# Minibinder mutants against a Macrostomum lignano tetraphosphatase

The target was bis(5'-nucleosyl)-tetraphosphatase [asymmetrical] from Macrostomum lignano.

Target sequence: MSPAVAASGIVIYRTVSAGVQYLLLHATIEEGLWTPPKGHVDPGEDLRQCAIRETVEECGLKEGADYRLVPDWVHAVSYVAFGKQKSVTYYLGQMSNPDAPIRLSDEHKDFAWCSIERAKELVKFKESIEVLQSAHQYIADMTAKSR

Starting binder: SREALEANLPILFRVERQMPPEKQEQALRLRQEIGAARQAGDAERMISALEQLAELFSGSPEPARLIRNRAEEVRRDLAEAQQ

Predicted complex (target, then binder):
């Protein structure tokens, strides 16, 4: 009924010798809150445009230059926060250069490149764990098909 | 890198570092309380902790505003849910 606060983000990953790692950002004010880059949709934006813009704003990574969106994976989650229905739509982004620098805004105090198990520990929320696990499985399936 | 992370330190922490140690500890405890309240879905607890944190930064308008803006978002969500 009330307009849902629409948000979108990108599960950013890189592949290193130790395996697949996911980018998580640590909120400045909410200690212990770790998420992929994400944010609210601006007027005139679609969800994909929002996710790309928020990724630049929050961690400095630019689509095309630093990462590429993986086709055919989009994961929407819905949850209740403070009694209000919220949703976040995630896209999947593969780093072109695994060592590209991360430049945080004032909204985040830290970042980490995490294994899937560490990422699941940090995000804590069931819905966020499901997003990461879905992305992880999709990456494995995609890699197997390319061989 | 560690250097890149330190160069990107938020203004809130740059201001906090200049406070007396007991206020730095209080700021950390309040941020921990905010995170715990967020995890528990406890809006009133979260708002209370955010307001206390904002007061700790009352001499620094920009960090204080960022904190109060977060509190207002939580208040808005709570008010809408109660309609």
């Amino acid at each position: 009924m009330s307009p849902a606060v629409a948000a979108s983000g990108i599960v950013i990953y890189r592949t290193v010798s130790a395996g697949v790692q996911y980018l998580l950002l640590h909120a400045t004010i909410e200690e212990g809150l770790w998420t992929p880059p994400k944010g609210h949709v601006d007027p005139g934006e679609d969800l994909r445009q929002c996710a790309i813009r928020e990724t630049v704003e929050e961690c400095g990574l630019k689509e095309g230059a630093d990462y590429r969106l993986v086709p055919d994976w989009v994961h929407a989650v819905s949850y209740v926060a403070f009694g209000k229905q919220k949703s976040v739509t995630y896209y999947l982004g593969q780093m072109s250069n695994p060592d590209a620098p991360i430049r945080l805004s004032d909204e985040h105090k830290d970042f980490a490149w995490c294994s899937i198990e560490r990422a699941k520990e940090l995000v804590k929320f069931k819905e966020s764990i499901e997003v990461l696990q879905s992305a992880h499985q999709y990456i494995a399936d995609m890699t197997a098909k390319s061989r | 890198s560690r250097e890149a992370l330190e160069a990107n330190l938020p203004i809130l922490f740059r201001v906090e570092r200049q406070m007396p140690p007991e206020k730095q500890e209080q700021a950390l405890r309040l941020r921990q309380e905010i995170g715990a309240a967020r995890q528990a879905g406890d809006a009133e607890r979260m708002i209370s902790a955010l307001e206390q944190l904002a007061e700790l930064f009352s001499g620094s308008p920009e960090p204080a505003r960022l904190i109060r803006n977060r509190a207002e978002e939580v208040r808005r969500d709570l008010a809408e849910a109660q309609q």

All structures and outcomes below were predicted by computation, and none was tested experimentally.

## The binder's first loop and helix 2

Due to mutation of binder leucine 9 to lysine and proline 10 to aspartate, the predicted interaction was essentially undisturbed. Asp10 formed a salt bridge with target Lys109 but gave up the proline's packing against target Thr28 and Asp106. The binder shifted, and its Ile11 lost a backbone hydrogen bond to Asp106, perhaps offsetting the new charge pair. The starting design remained the reference.

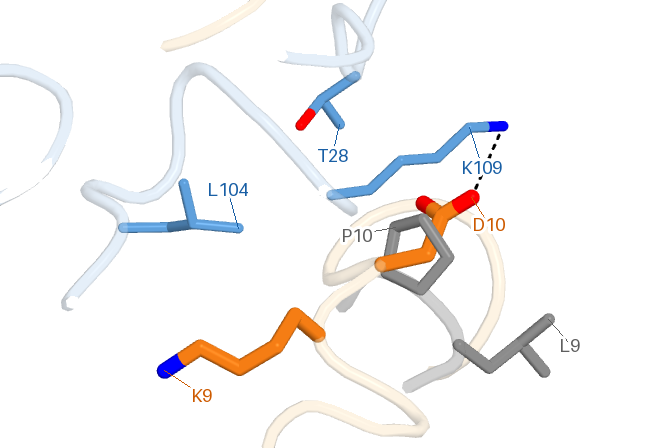
Proline 10 to aspartate and leucine 9 to lysine near target Thr28, Leu104 and Lys109, with the old binder overlaid on the new pose (old side chains gray, new orange, target residues blue). Here and below, any dashes link polar atoms that lie close in one sampled model; some don't hold up in repeat predictions, and the text doesn't count them.

Leucine 9 to lysine alone improved predicted binding. Both side chains only grazed target Asp106, so the contacts did not explain the gain, though the comparison suggested that Asp10 had cancelled it earlier. This mutant became the reference.

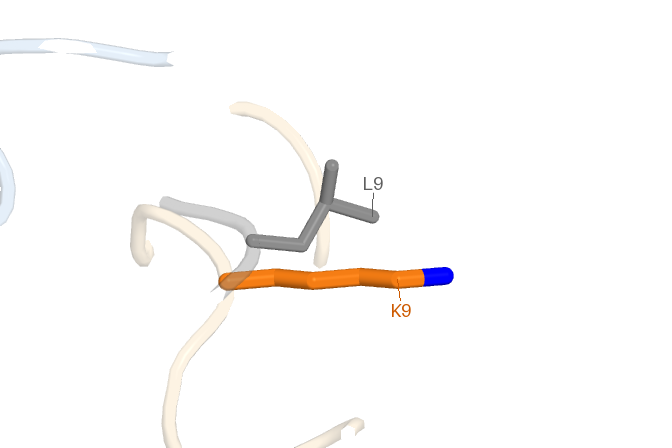
Leucine 9 to lysine, with no target residue near enough to draw.

With isoleucine 11 to asparagine and leucine 78 to phenylalanine, the modelled binder held the target less firmly. Asn11 kept the backbone hydrogen bond to target Asp106 but lost the isoleucine's packing there, and binder Pro10 and Phe13 came away from target Thr28. Position 78, in helix 5, hardly reached target Phe82 in either form. Looser packing around helix 2 was a plausible cause, and neither mutation was kept.

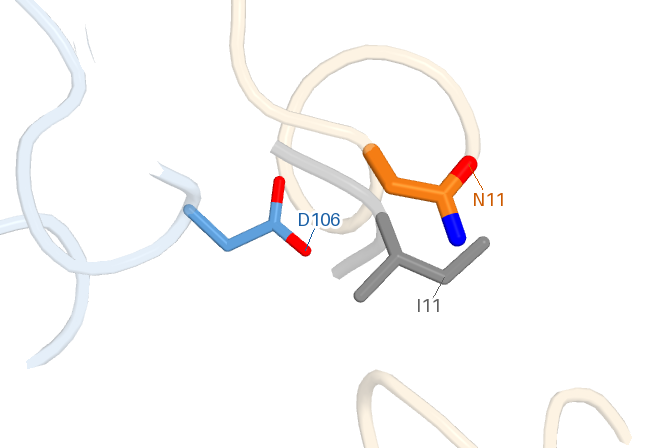
Isoleucine 11 to asparagine beside target Asp106.

## Helices 3 and 5 and their neighbours

Should the binder carry lysine 23 to glutamine and aspartate 77 to glutamate, its affinity was expected to fall sharply. No reliable complex emerged, and the pair was dropped. Binder Lys23 had made no lasting target contact, whereas Asp77 had formed salt bridges with target Lys84 and Lys86. Glutamate preserves the charge, so its extra length may have mattered.

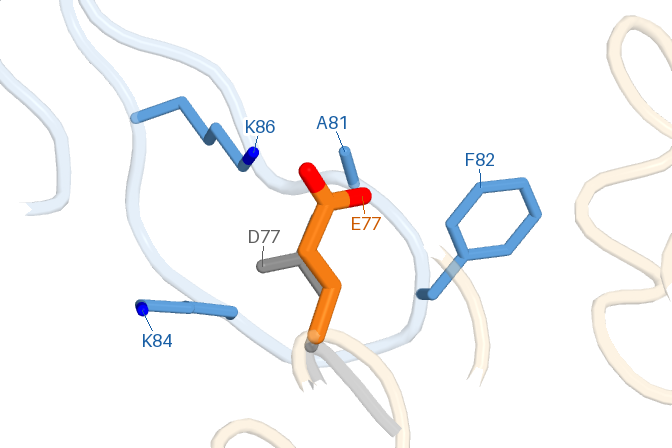
Aspartate 77 to glutamate, overlaid on the earlier pose near target Phe82, Lys84 and Lys86.

Due to arginine 38 to valine and glutamine 39 to phenylalanine, both in helix 3, the computed interaction was reinforced. Arg38 had rested on target Leu33, while Val38 lay against target Glu30 and Phe125. Phe39 kept the glutamine's contacts with target Lys124 and Phe125 and added Gly32 and Leu33. Nonpolar side chains probably suited this leucine and phenylalanine patch better than polar ones. The double mutant became the reference.

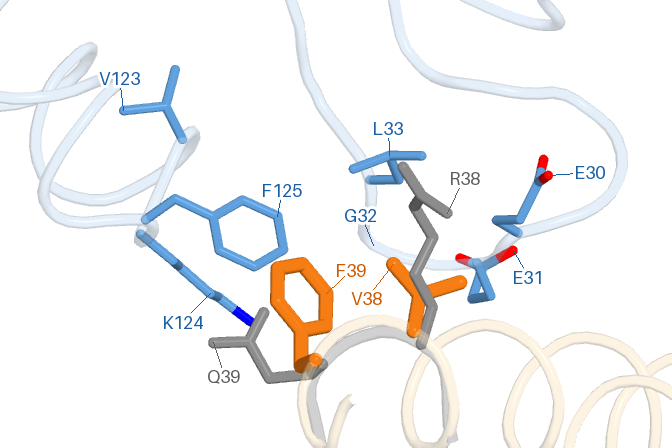
Glutamine 39 to phenylalanine and arginine 38 to valine among target Glu30, Gly32, Leu33, Lys124 and Phe125.

Leucine 12 to glycine and arginine 31 to threonine greatly weakened predicted binding, leaving no trustworthy pose. Binder Leu12 had packed against target Thr28, and Arg31 had lain on target Ile29 while sharing a backbone hydrogen bond with Glu31. Both replacements remove packing surface and favor helices less, so either could have been responsible. The reference stood.

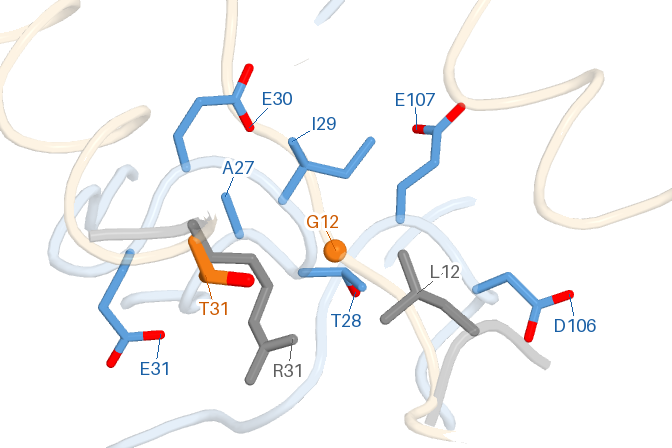
Arginine 31 to threonine and leucine 12 to glycine, overlaid on the earlier pose near target Thr28, Ile29 and Glu31.

With glycine 41 to glutamine, the binder was predicted to hold the target about as firmly. This loop position went from brushing target Phe82 to hydrogen bonding with its backbone. Such a bond may gain little over bonds to water, and the mutation was not adopted.

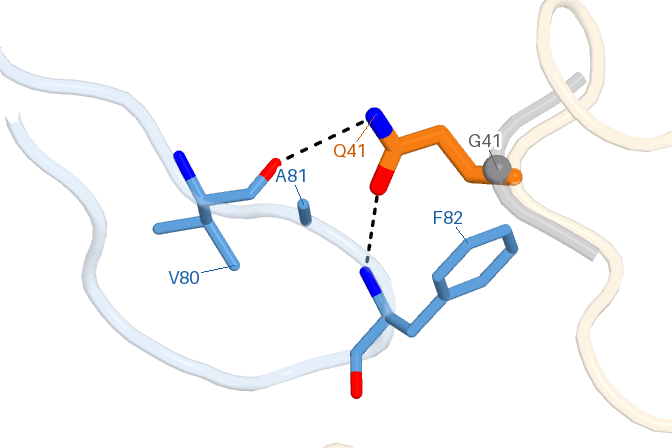
Glycine 41 to glutamine beside target Phe82.

For a binder carrying arginine 70 to phenylalanine and valine 74 to leucine, expected affinity fell steeply. Phe70 could not replace the arginine's salt bridge with target Glu30, while Leu74 still packed on target Phe82. The binder shifted and lost contacts at its Pro10 and Ile11. An unpartnered Glu30 was one likely cause, although the bulkier leucine could have contributed. Both were discarded.

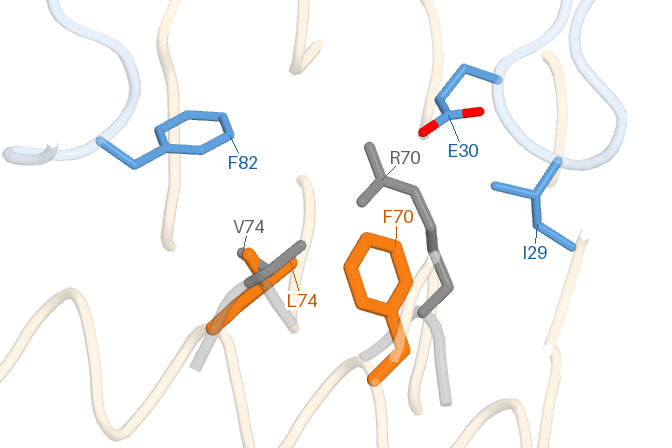
Arginine 70 to phenylalanine and valine 74 to leucine near target Glu30 and Phe82.

Due to isoleucine 34 to asparagine and valine 74 to leucine, the modelled interaction was undermined. Ile34 had packed against target Ile29 and Glu30, and Asn34 hydrogen bonded to them instead, apparently a poor trade for nonpolar cover. Leu74 again met target Phe82 but, never having been tested alone, remained a suspect. The reference was unchanged.

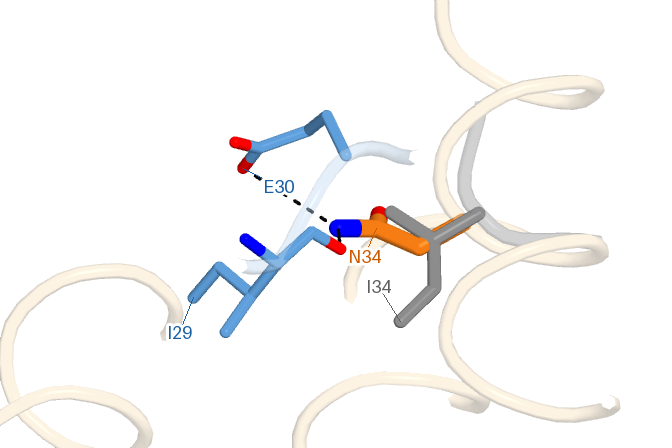
Isoleucine 34 to asparagine beside target Ile29 and Glu30.

Leucine 12 to valine and aspartate 77 to isoleucine had no appreciable effect on predicted binding. Val12 still touched target Thr28. Ile77 gave up both salt bridges but packed against target Phe82 and Lys84, suggesting that compact nonpolar contact could stand in for charge here. Neither was carried forward.

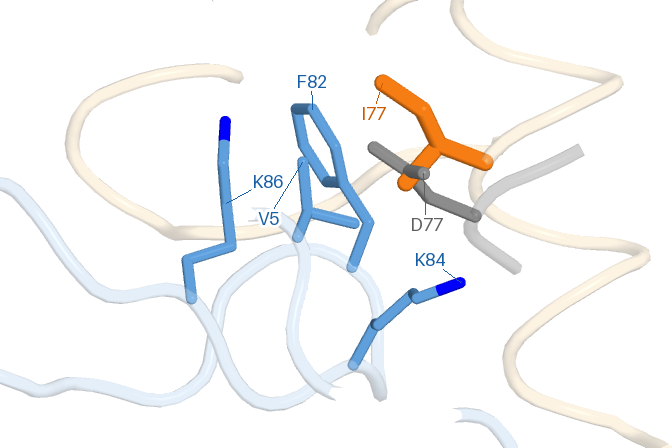
Aspartate 77 to isoleucine near target Phe82, Lys84 and Lys86.

With glutamine 32 to asparagine and glutamate 80 to isoleucine, the binder held the target far less firmly in the prediction, and no credible pose was found. Binder Gln32 had packed against target Glu31, and Glu80 had formed a salt bridge with target Lys84. Shortening the first or removing the second's charge could have mattered, and both were set aside.

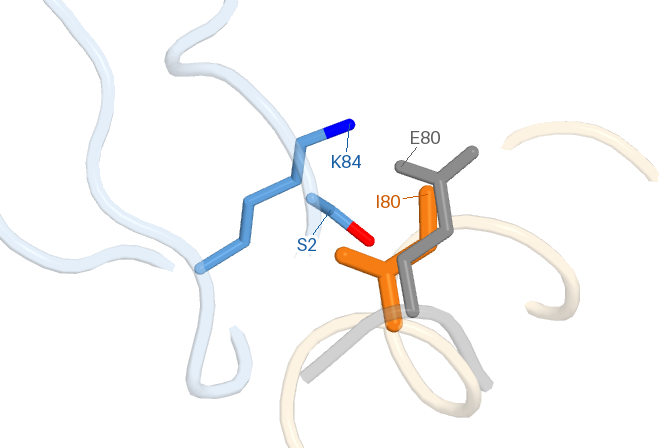
Glutamate 80 to isoleucine, overlaid on the earlier pose near target Ser2 and Lys84.

## The target loops around Ile29 and Phe82

Should the binder carry leucine 66 to methionine and alanine 81 to glutamate, its affinity was expected to hold steady. Met66 kept the contact with target Ile29 and also reached Asp106. Glu81 stayed on target Gly83 but lost the alanine's packing on Lys84 without forming a salt bridge. The effects may have cancelled, and the reference stayed.

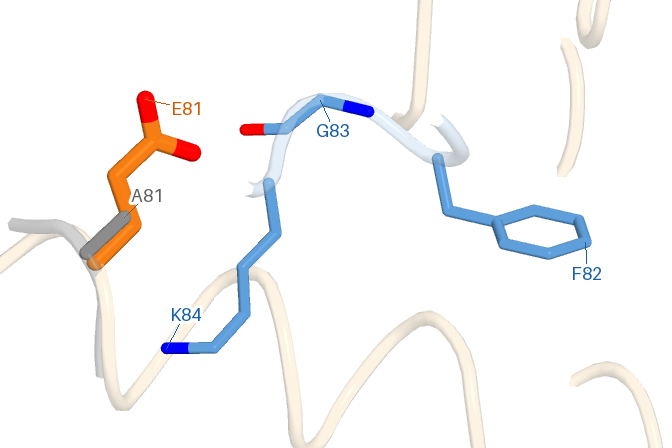
Alanine 81 to glutamate near target Gly83 and Lys84.

Due to phenylalanine 13 to leucine and leucine 66 to methionine, the predicted interaction was reinforced. Leu13 kept the contact with target Lys109 but left Thr28, which Met66 now covered along with Ile29. Binder Leu12 also gained contact with Ile29. The smaller leucine and flexible methionine may have fitted this loop better together, though neither was tested alone. This mutant became the reference.

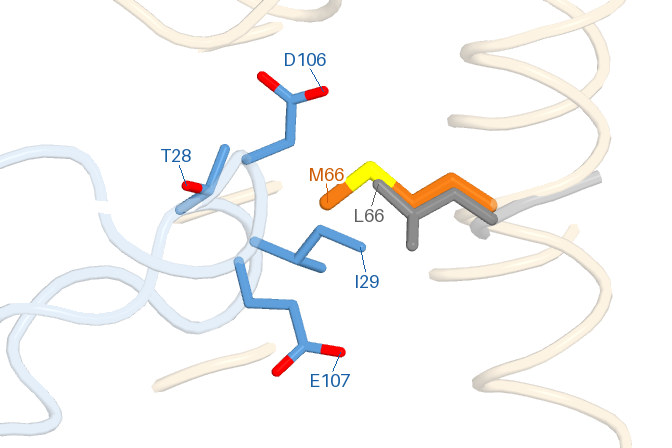
Leucine 66 to methionine beside target Thr28 and Ile29.

Leucine 50 to valine and methionine 66 to serine weakened computed binding. Leu50, in helix 4, had only skimmed target Ile29, but Met66 had packed on both Thr28 and Ile29. Neither shorter replacement kept a lasting contact, and binder Leu12 lost Thr28, consistent with this loop needing nonpolar cover. The pair was dropped.

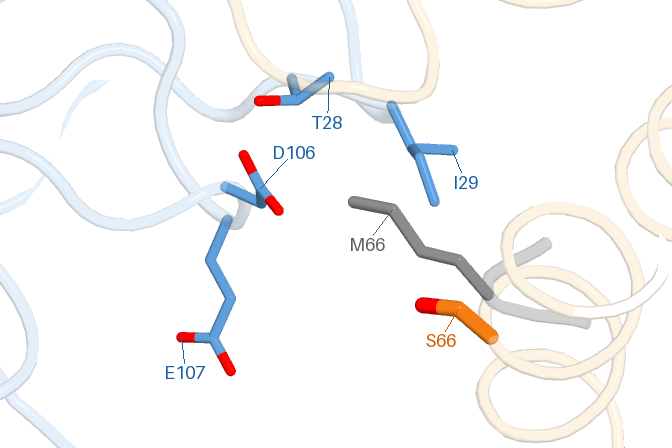
Methionine 66 to serine near target Thr28 and Ile29.

With aspartate 77 to tyrosine and alanine 81 to arginine, the binder was predicted to hold the target much less firmly, with no dependable pose. The original residues had sat against target Gly83, Lys84 and Lys86. Both replacements were bulky, and arginine brought positive charge toward the lysines, so crowding or repulsion seemed plausible. Neither was kept.

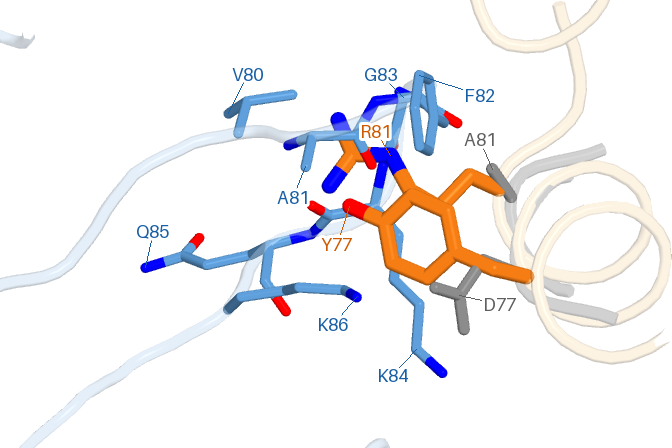
Aspartate 77 to tyrosine and alanine 81 to arginine, overlaid on the earlier pose near target Gly83, Lys84 and Lys86.

For a binder carrying proline 10 to asparagine and glutamate 80 to tryptophan, expected affinity held about steady. Asn10 traded the proline's packing for hydrogen bonds to target Thr28 and the backbone of Asp106 and His108. Trp80 lost the salt bridge with target Lys84 but packed against it and Pro3, suggesting that the bridge was replaceable. The reference was retained.

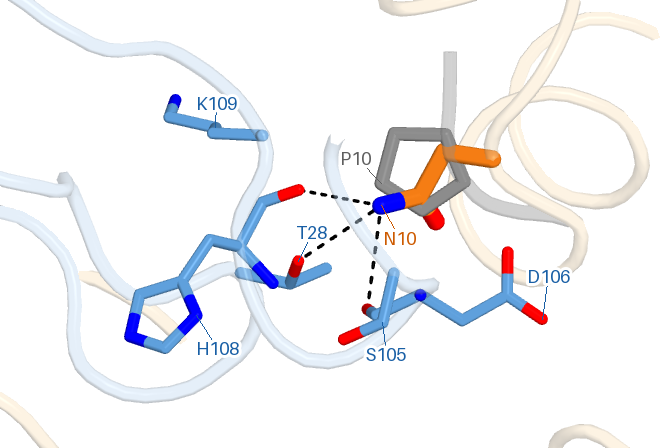
Proline 10 to asparagine near target Thr28, Asp106 and His108.

Due to arginine 31 to serine and leucine 53 to tryptophan, the modelled interaction was severely undermined, and no convincing complex formed. Binder Arg31 had packed on target Ile29 and formed a salt bridge with Glu31, which serine cannot replicate. Leu53 had scarcely met Ile29, but tryptophan might have crowded the binder's helices. Both were discarded.

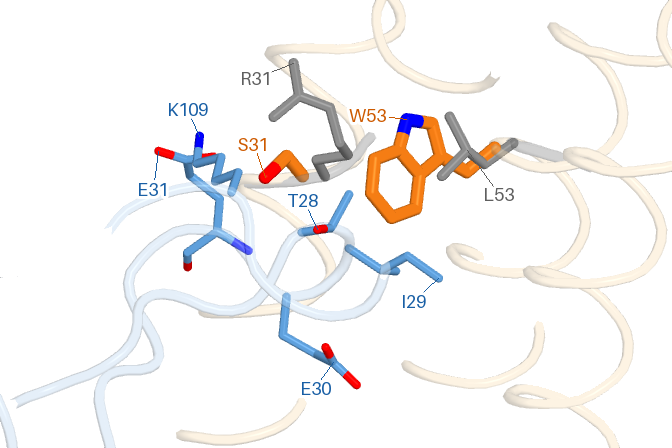
Arginine 31 to serine and leucine 53 to tryptophan, overlaid on the earlier pose near target Ile29 and Glu31.

## The interface as a whole

The best design carried Lys9, Leu13, Val38, Phe39 and Met66. Its predicted binding was far better than the starting design's, and its interface was modelled with confidence.

Final binder: SREALEANKPILLRVERQMPPEKQEQALRLRQEIGAAVFAGDAERMISALEQLAELFSGSPEPARMIRNRAEEVRRDLAEAQQ

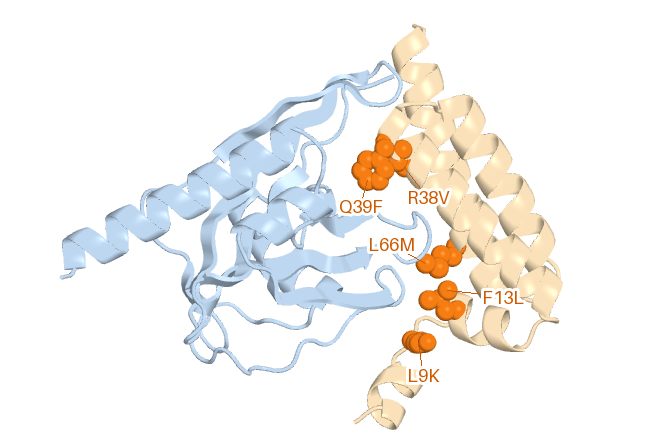
The final complex, with the target pale blue, the binder pale orange and side chains that differ from the start as orange spheres.

The predictions favored nonpolar cover for target Thr28 and Ile29, supplied by binder Pro10, Leu12, Ile34 and Met66, with Leu13 against target Lys109 and Ile11 hydrogen bonded through its backbone to Asp106. They favored Val38 and Phe39 beside target Glu30, Leu33 and Phe125, and retained binder Arg70 and Arg31 opposite target Glu30 and Glu31. Compact binder residues (Ala43, Val74, Asp77 and Ala81) joined Met46 and Glu80 along the target stretch from Phe82 to Lys86. Binder Lys9 helped for no evident reason.

Most mutations came in pairs, so the cautions were tentative. The predictions disfavored shortening binder Arg31, removing Arg70's charge, putting longer side chains at 74 or 77, and placing small polar residues at 11, 34 or 66. Mutants that swapped packing for new hydrogen bonds or salt bridges brought no predicted gain.